Biochemist: A methionine beside a tyrosine marks this site on the C-terminal domain of the bacterial capsule assembly protein CapF. Our minibinder has 86 residues.

Target: MLDKKVIIEQLPIGGDNGLERRIFSEKGEMAQILNRTDEAFKQLVYWELDSTNSDQERGHHYHGRRIERIYVLTGELELLLKDIESSDNKKVTIKAGNRVTISPRVAHAYRSLMYSQVLEYSPEPYDPIDTYPYKVVT

Starting binder: GLKFSVDLDNIKTLKGDDFVVYPRKLRDVVRFYAEFKDDGKKIQVLFATIITKDGVKVRILYSNVENLEIDADLDGNILTVEIEVN

Predicted complex (target, then binder):
Amino acid sequence: MLDKKVIIEQLPIGGDNGLERRIFSEKGEMAQILNRTDEAFKQLVYWELDSTNSDQERGHHYHGRRIERIYVLTGELELLLKDIESSDNKKVTIKAGNRVTISPRVAHAYRSLMYSQVLEYSPEPYDPIDTYPYKVVT
Amino acid sequence: GLKFSVDLDNIKTLKGDDFVVYPRKLRDVVRFYAEFKDDGKKIQVLFATIITKDGVKVRILYSNVENLEIDADLDGNILTVEIEVN
């Protein structure tokens, strides 16, 4: 049932007046990553993963209540997924411009395929007792 | 297709009549956004070249078409890129 618990979106490139899209110019990239009235936005985290010497990992946990949202600013990662309520597991590639939503009780880990920068955000403040270590093997 | 070269010591926008390329260097990666015409169609592609001791790797990050091949080669500080639409 991972298809319903993990949503991967690709923000479109171009458009003169679109919200939640990407524009490239001599100035660089500008992306409106989130512009909604129906979603709270109370926590924002920036992280990077290096790949210079070896691929690196983050995560290997699940959350009891947190809905995890991420946006890949640049780069490319493998997203390793395990639904702890079922036997389903999955490995997918996510890239610059992808916006991902991970439901509670889906264990996840990120592995770099190249140097990557990521924003992680949530409608709720961080809760340290809501994170459960879980090694994701896919 | 599109073929162009970039001087890694002087990264700058490349423009022509029917194309534009926005390069951006970040560590060992040079990211390219390219727009060009091929057979009357506007091609949009975002890709990265990763410079390693063994050569240049290419990763396509976005494309509005499915059949692209991108080759990149580094000679000194000059990175030459060729994009083919099939």
């Amino acid at each position: 049932m991972l298809d319903k618990k993990v949503i991967i979106e690709q923000l479109p490139i171009g458009g003169d007046n679109g919200l939640e899209r990407r524009i490239f110019s001599e100035k660089g990239e500008m992306a409106q990553i989130l512009n909604r009235t129906d979603e709270a936005f109370k926590q924002l985290v920036y992280w990077e993963l290096d790949s210079t010497n070896s691929d690196q990992e983050r995560g290997h946990h699940y959350h009891g209540r947190r809905i995890e949202r991420i946006y890949v600013l640049t780069g490319e990662l493998e997203l390793l997924l395990k639904d702890i309520e079922s036997s389903d597991n999955k490995k997918v590639t996510i890239k610059a411009g992808n916006r991902v939503t991970i439901s509670p009780r889906v264990a996840h880990a990120y592995r770099s395929l190249m140097y990557s920068q990521v924003l992680e955000y949530s409608p709720e403040p961080y809760d340290p007792i809501d994170t459960y270590p879980y090694k994701v093997v896919t | 297709g599109l073929k162009f070269s970039v001087d890694l010591d002087n990264i700058k926008t490349l423009k022509g009549d029917d194309f534009v390329v926005y390069p951006r260097k970040l560590r060992d990666v040079v990211r390219f956004y390219a727009e060009f015409k091929d057979d009357g169609k506007k091609i949009q592609v975002l890709f990265a070249t990763i410079i390693t001791k063994d050569g240049v790797k290419v990763r396509i990050l976005y494309s509005n078409v499915e059949n692209l091949e991108i080759d990149a080669d580094l000679d000194g500080n000059i990175l030459t890129v060729e994009i083919e639409v099939n």

Structural biologist: All structures and binding effects here are model predictions, and experiments might show otherwise.

Biochemist: What does the first round's binder change, R27W, do?

Structural biologist: Loop residue R27 forms salt bridges with target E48 and D50 and rests against Y115. The predicted effect is negative. The binder has no reliable placement, perhaps because tryptophan cannot pair with those acids.

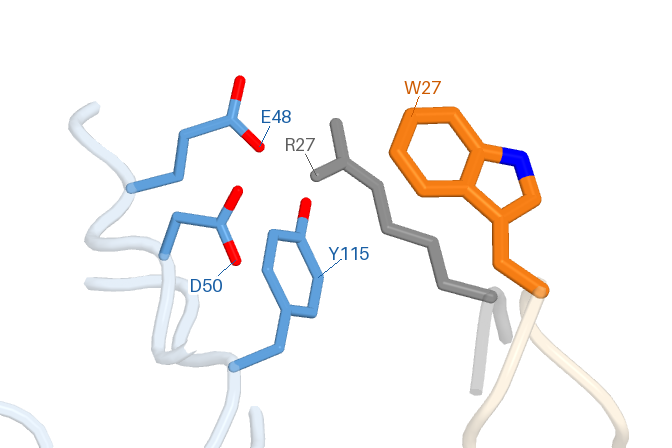
R27W near target E48, D50 and Y115, with the old side chain gray, the new orange and the target blue. Throughout, dashed lines are the polar contacts of just the one model drawn; the description keeps to bonds found in a majority of the models.

Biochemist: And L14I?

Structural biologist: L14, in strand 2, has no stable target contact. The predicted effect is positive, making this the current lead. Isoleucine has none either, so contacts don't explain the gain.

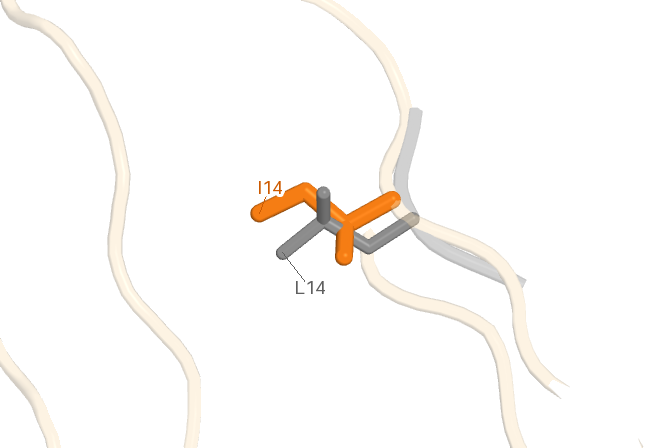
L14I, with no target residue nearby.

Biochemist: What about R27Y+D28R+Y62V?

Structural biologist: R27 meets target D50 and Y115, D28 sits near the like-charged D50, and Y62 covers target Q10 and I13. The predicted effect is strongly negative. No dependable binding mode emerges; losing both a salt bridge and aromatic packing may be why.

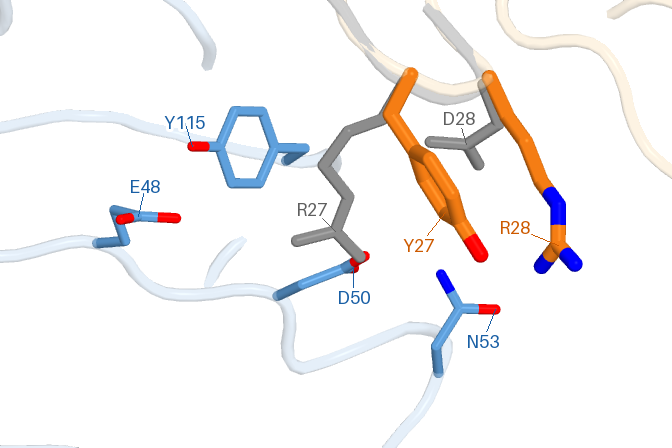
R27Y+D28R overlaid on the earlier pose, with target E48, D50, N53 and Y115.

Biochemist: How does K15R+L26R+R27H+D28N fare?

Structural biologist: K15 pairs with target E26, L26 touches target T74 and Y115, and R27 and D28 sit as before. This round has a negative predicted effect. R15 keeps its pairing, R26 and H27 touch target Y115, and N28 has no steady partner. The lost D50 bridge and T74 contact may both matter.

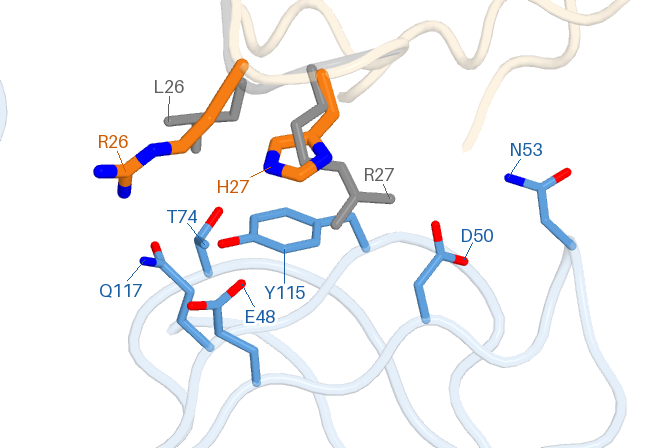
L26R+R27H near target E48, D50, T74 and Y115.

Biochemist: What happens with L26I+D39G+R59H?

Structural biologist: L26 lies against target T74 and Y115, D39 has no lasting contact, and R59 forms a salt bridge with target E76. Together their predicted effect is positive, and all three enter the current lead. I26 keeps Y115, G39 stays unengaged, and binder R31 gains target F24. H59 hydrogen-bonds to E76 and nestles against target L113 and M114, so its compact ring may suit this partly greasy patch, though no change is isolated.

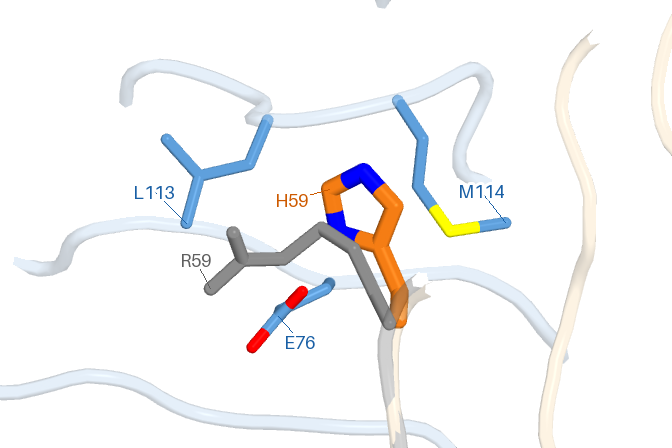
R59H with target E76, L113 and M114.

Biochemist: And V29R?

Structural biologist: V29, in strand 4, leans on target M114. Here the predicted effect is strongly negative. Arginine keeps M114 and hydrogen-bonds to target T74 and the Y115 backbone, but binder I26, A48 and H59 lose their contacts with Y115, M114 and L113, respectively. Its bulk probably disrupts the neighbours' packing.

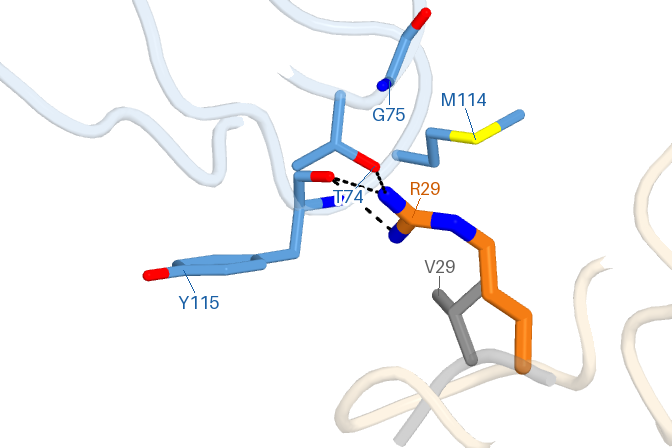
V29R with target T74, G75, M114 and Y115.

Biochemist: What of R24S+D28I+A48L?

Structural biologist: R24 hydrogen-bonds to the target's K27 backbone, D28 neighbours target D50, and A48 touches target M114. A large negative effect is predicted. The binder's placement becomes uncertain, possibly because leucine overfills alanine's space.

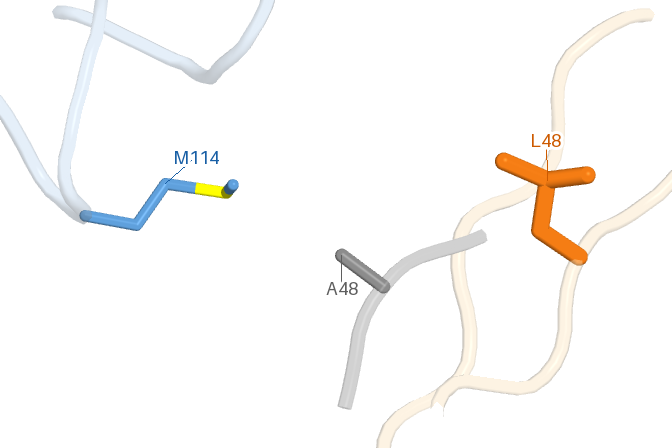
A48L overlaid on the earlier pose, with target M114.

Biochemist: How about T13Y+Y22S+R31N?

Structural biologist: T13 touches target E26, Y22 spans target F24, S25 and E26, and R31 contacts F24 while pairing with target E29. The predicted effect is sharply negative. Y13 reaches S25 and E26, but S22 only grazes F24 and S25, and N31 just brushes target T74. The shorter side chains likely sacrifice too much packing and charge pairing.

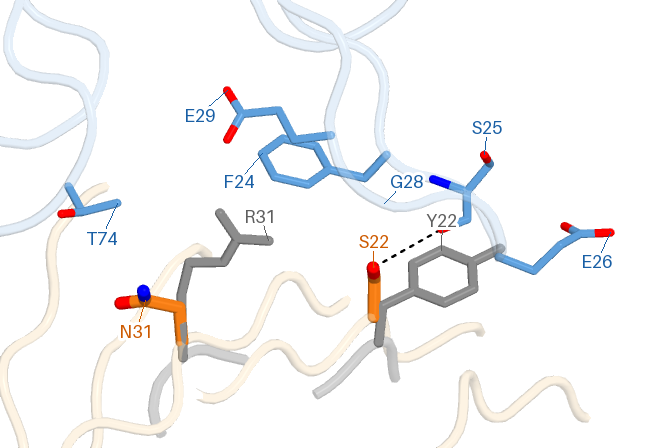
Y22S+R31N near target F24, S25, E26, E29 and T74.

Biochemist: And R27K+I60F+L61Q?

Structural biologist: In the current lead, R27 meets target E48 and Y115, I60's backbone hydrogen-bonds to target K95, and L61 skims the surface around target A96. The predicted effect is heavily negative, with no trustworthy complex. Lysine's shorter reach or glutamine's polarity could contribute, as could the added ring.

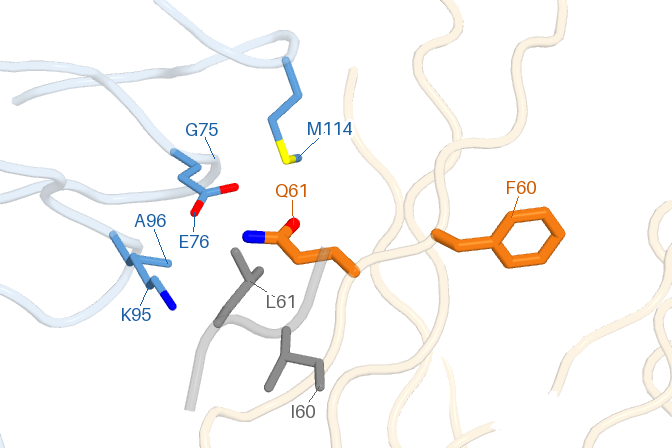
I60F+L61Q overlaid on the earlier pose, with target G75, E76, K95, A96 and M114.

Biochemist: What does T13H+I26Q+H59V do?

Structural biologist: T13 touches target E26, I26 target Y115, and H59 target E76, L113 and M114. This combination has a strongly negative predicted effect. No clear placement results, perhaps partly because valine's side chain cannot hydrogen-bond to E76.

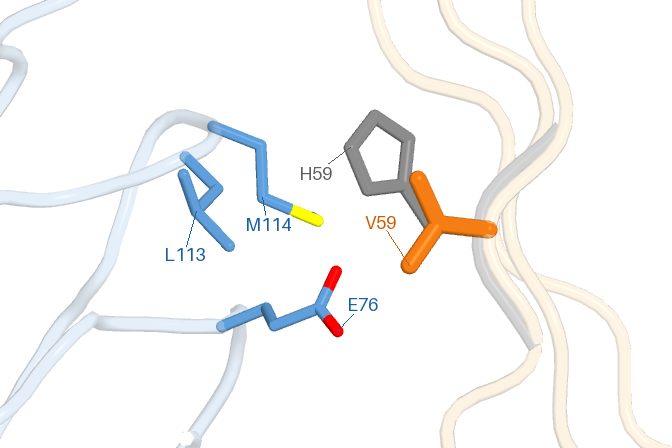
H59V overlaid on the earlier pose, with target E76, L113 and M114.

Biochemist: What about V29S+I50V+E66K+D73T?

Structural biologist: V29 and I50 both press against target M114, while E66 and D73 lack steady contacts. The predicted effect is positive, and this becomes the current lead. S29 only brushes M114, and the other three have no stable partner. Smaller residues may ease crowding, but the contacts don't establish a cause.

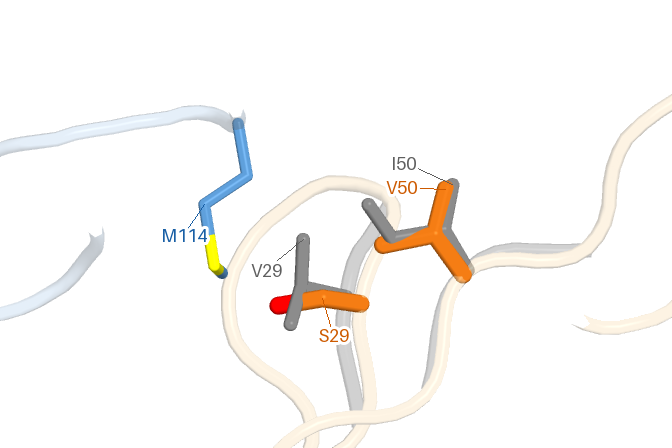
V29S+I50V with target M114.

Biochemist: And D18N+F19Y+E69S?

Structural biologist: None of these residues steadily touches the target. The predicted effect is about neutral, so the current lead stays. Their replacements make no stable contacts either, which probably explains it.

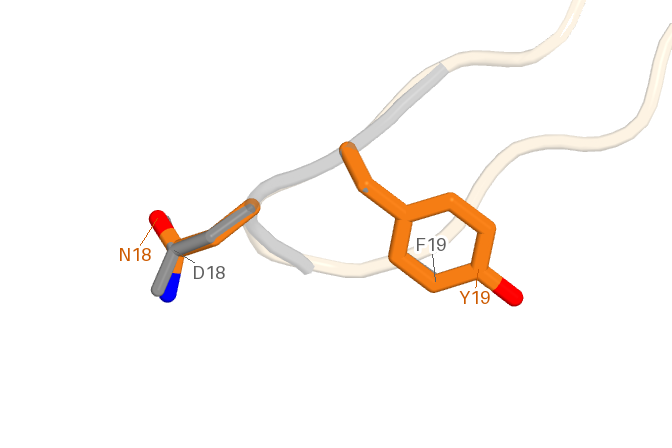
D18N+F19Y, with no target residue nearby.

Biochemist: How does R24F+D28N+R31K+A48Q fare?

Structural biologist: R24 bonds to the target's K27 backbone, D28 lies near target D50, R31 meets target F24 and E29, and A48 touches target M114. The predicted effect is negative by a wide margin. The K27 bond disappears, N28 grazes target Y115, and K31 keeps E29 but loses F24. Q48 retains M114 and hydrogen-bonds to target T74 and the G75 backbone, apparently without offsetting the losses.

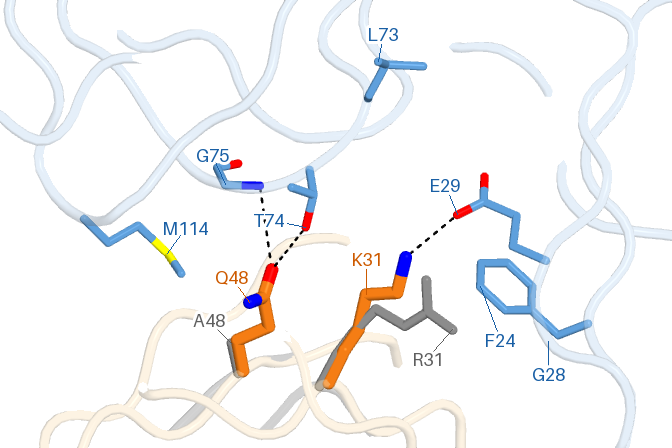
R31K+A48Q near target F24, E29, T74, G75 and M114.

Biochemist: What of S29D+R31M+Y62I?

Structural biologist: S29 skims target M114, R31 engages target F24 and E29, and Y62 covers target Q10 and I13. A strongly negative effect is predicted. D29 rests on M114, M31 shifts to target T74, and I62 keeps both partners. Binder R24 loses its hydrogen bond, and R27 trades target E48 for D50. Removing a positive charge and adding a negative one probably suits this acidic site poorly.

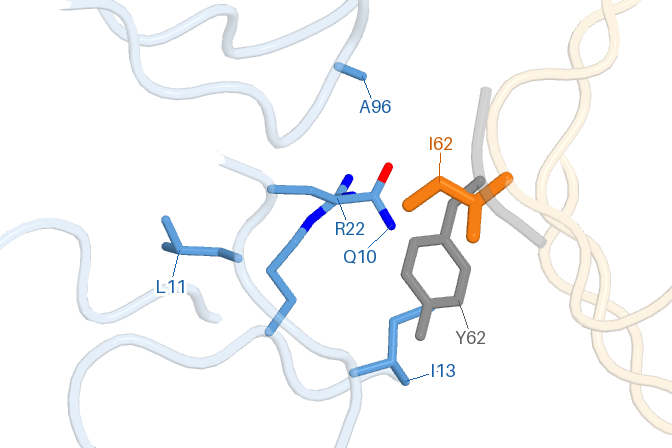
Y62I with target Q10, L11, I13, R22 and A96.

Biochemist: And R31Q+I60L+L61M?

Structural biologist: R31 holds those same partners, I60's backbone bonds to target K95, and L61 makes only glancing contacts. The predicted effect is roughly neutral, leaving the current lead in place. Q31 loses the salt bridge and scarcely reaches target F24, while L60 keeps the backbone bond. M61 settles against target G75, A96 and M114, which may compensate.

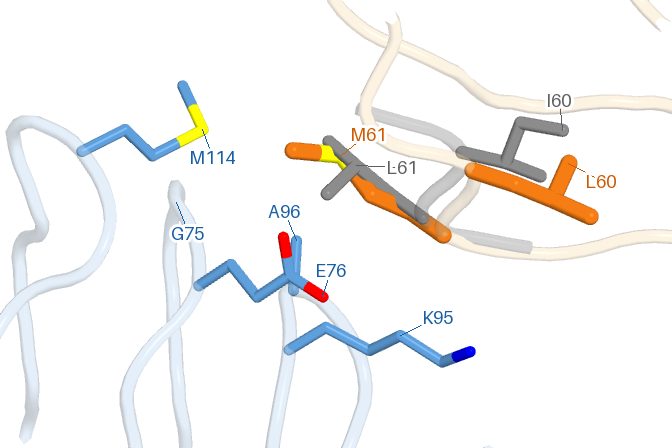
I60L+L61M with target G75, E76, K95, A96 and M114.

Biochemist: What happens with Y22R+I26V+R31F?

Structural biologist: Y22 lies across target F24, S25 and E26, I26 touches target Y115, and R31 meets target F24 and E29. The predicted effect is strongly negative. No reliable arrangement remains, plausibly because two of F24's partners change at once.

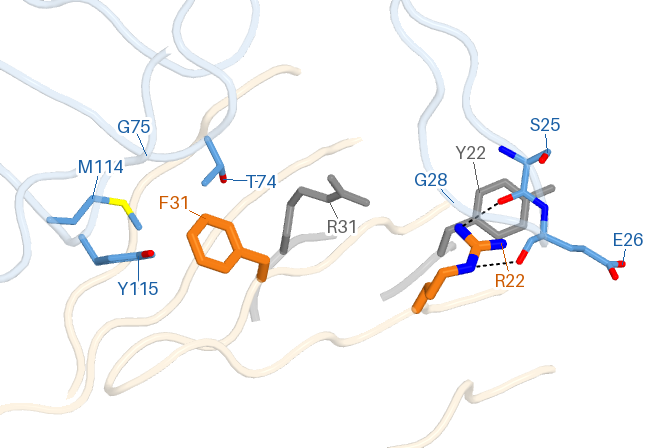
Y22R+R31F near target S25, E26, T74, M114 and Y115.

Biochemist: Which design comes out best?

Structural biologist: The one carrying L14I+L26I+V29S+D39G+I50V+R59H+E66K+D73T. Against the start, its predicted effect is strongly positive, and its interface is confidently modelled.

Final binder: GLKFSVDLDNIKTIKGDDFVVYPRKIRDSVRFYAEFKDGGKKIQVLFATVITKDGVKVHILYSNVKNLEIDATLDGNILTVEIEVN

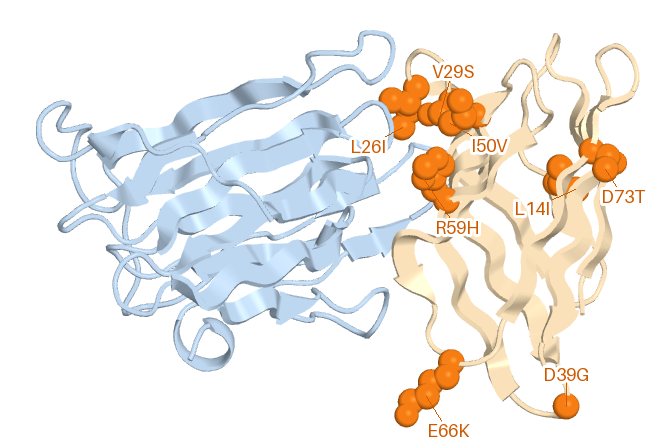
The final complex, with the target pale blue, the binder pale orange and changed side chains as orange spheres.

Biochemist: So what does this target want?

Structural biologist: The predictions favor covering target F24 and I13 with aromatic or hydrophobic side chains, here binder Y22, Y33, L46 and Y62. They favor arginine at binder 27, facing target E48 and Y115, with I26 alongside. Arginine also suits binder 31, facing target E29, although glutamine is tolerated in one combination. Around target M114, they favor small residues at binder 29 and 48, plus a histidine at 59 that bonds to target E76, while binder 60 holds target K95 through its backbone.

They disfavor crowding M114, even for extra hydrogen bonds, putting a ring at binder 27, or removing the one at 22. Most changes come in groups, so the clearest warnings are the isolated ones, R27W and V29R.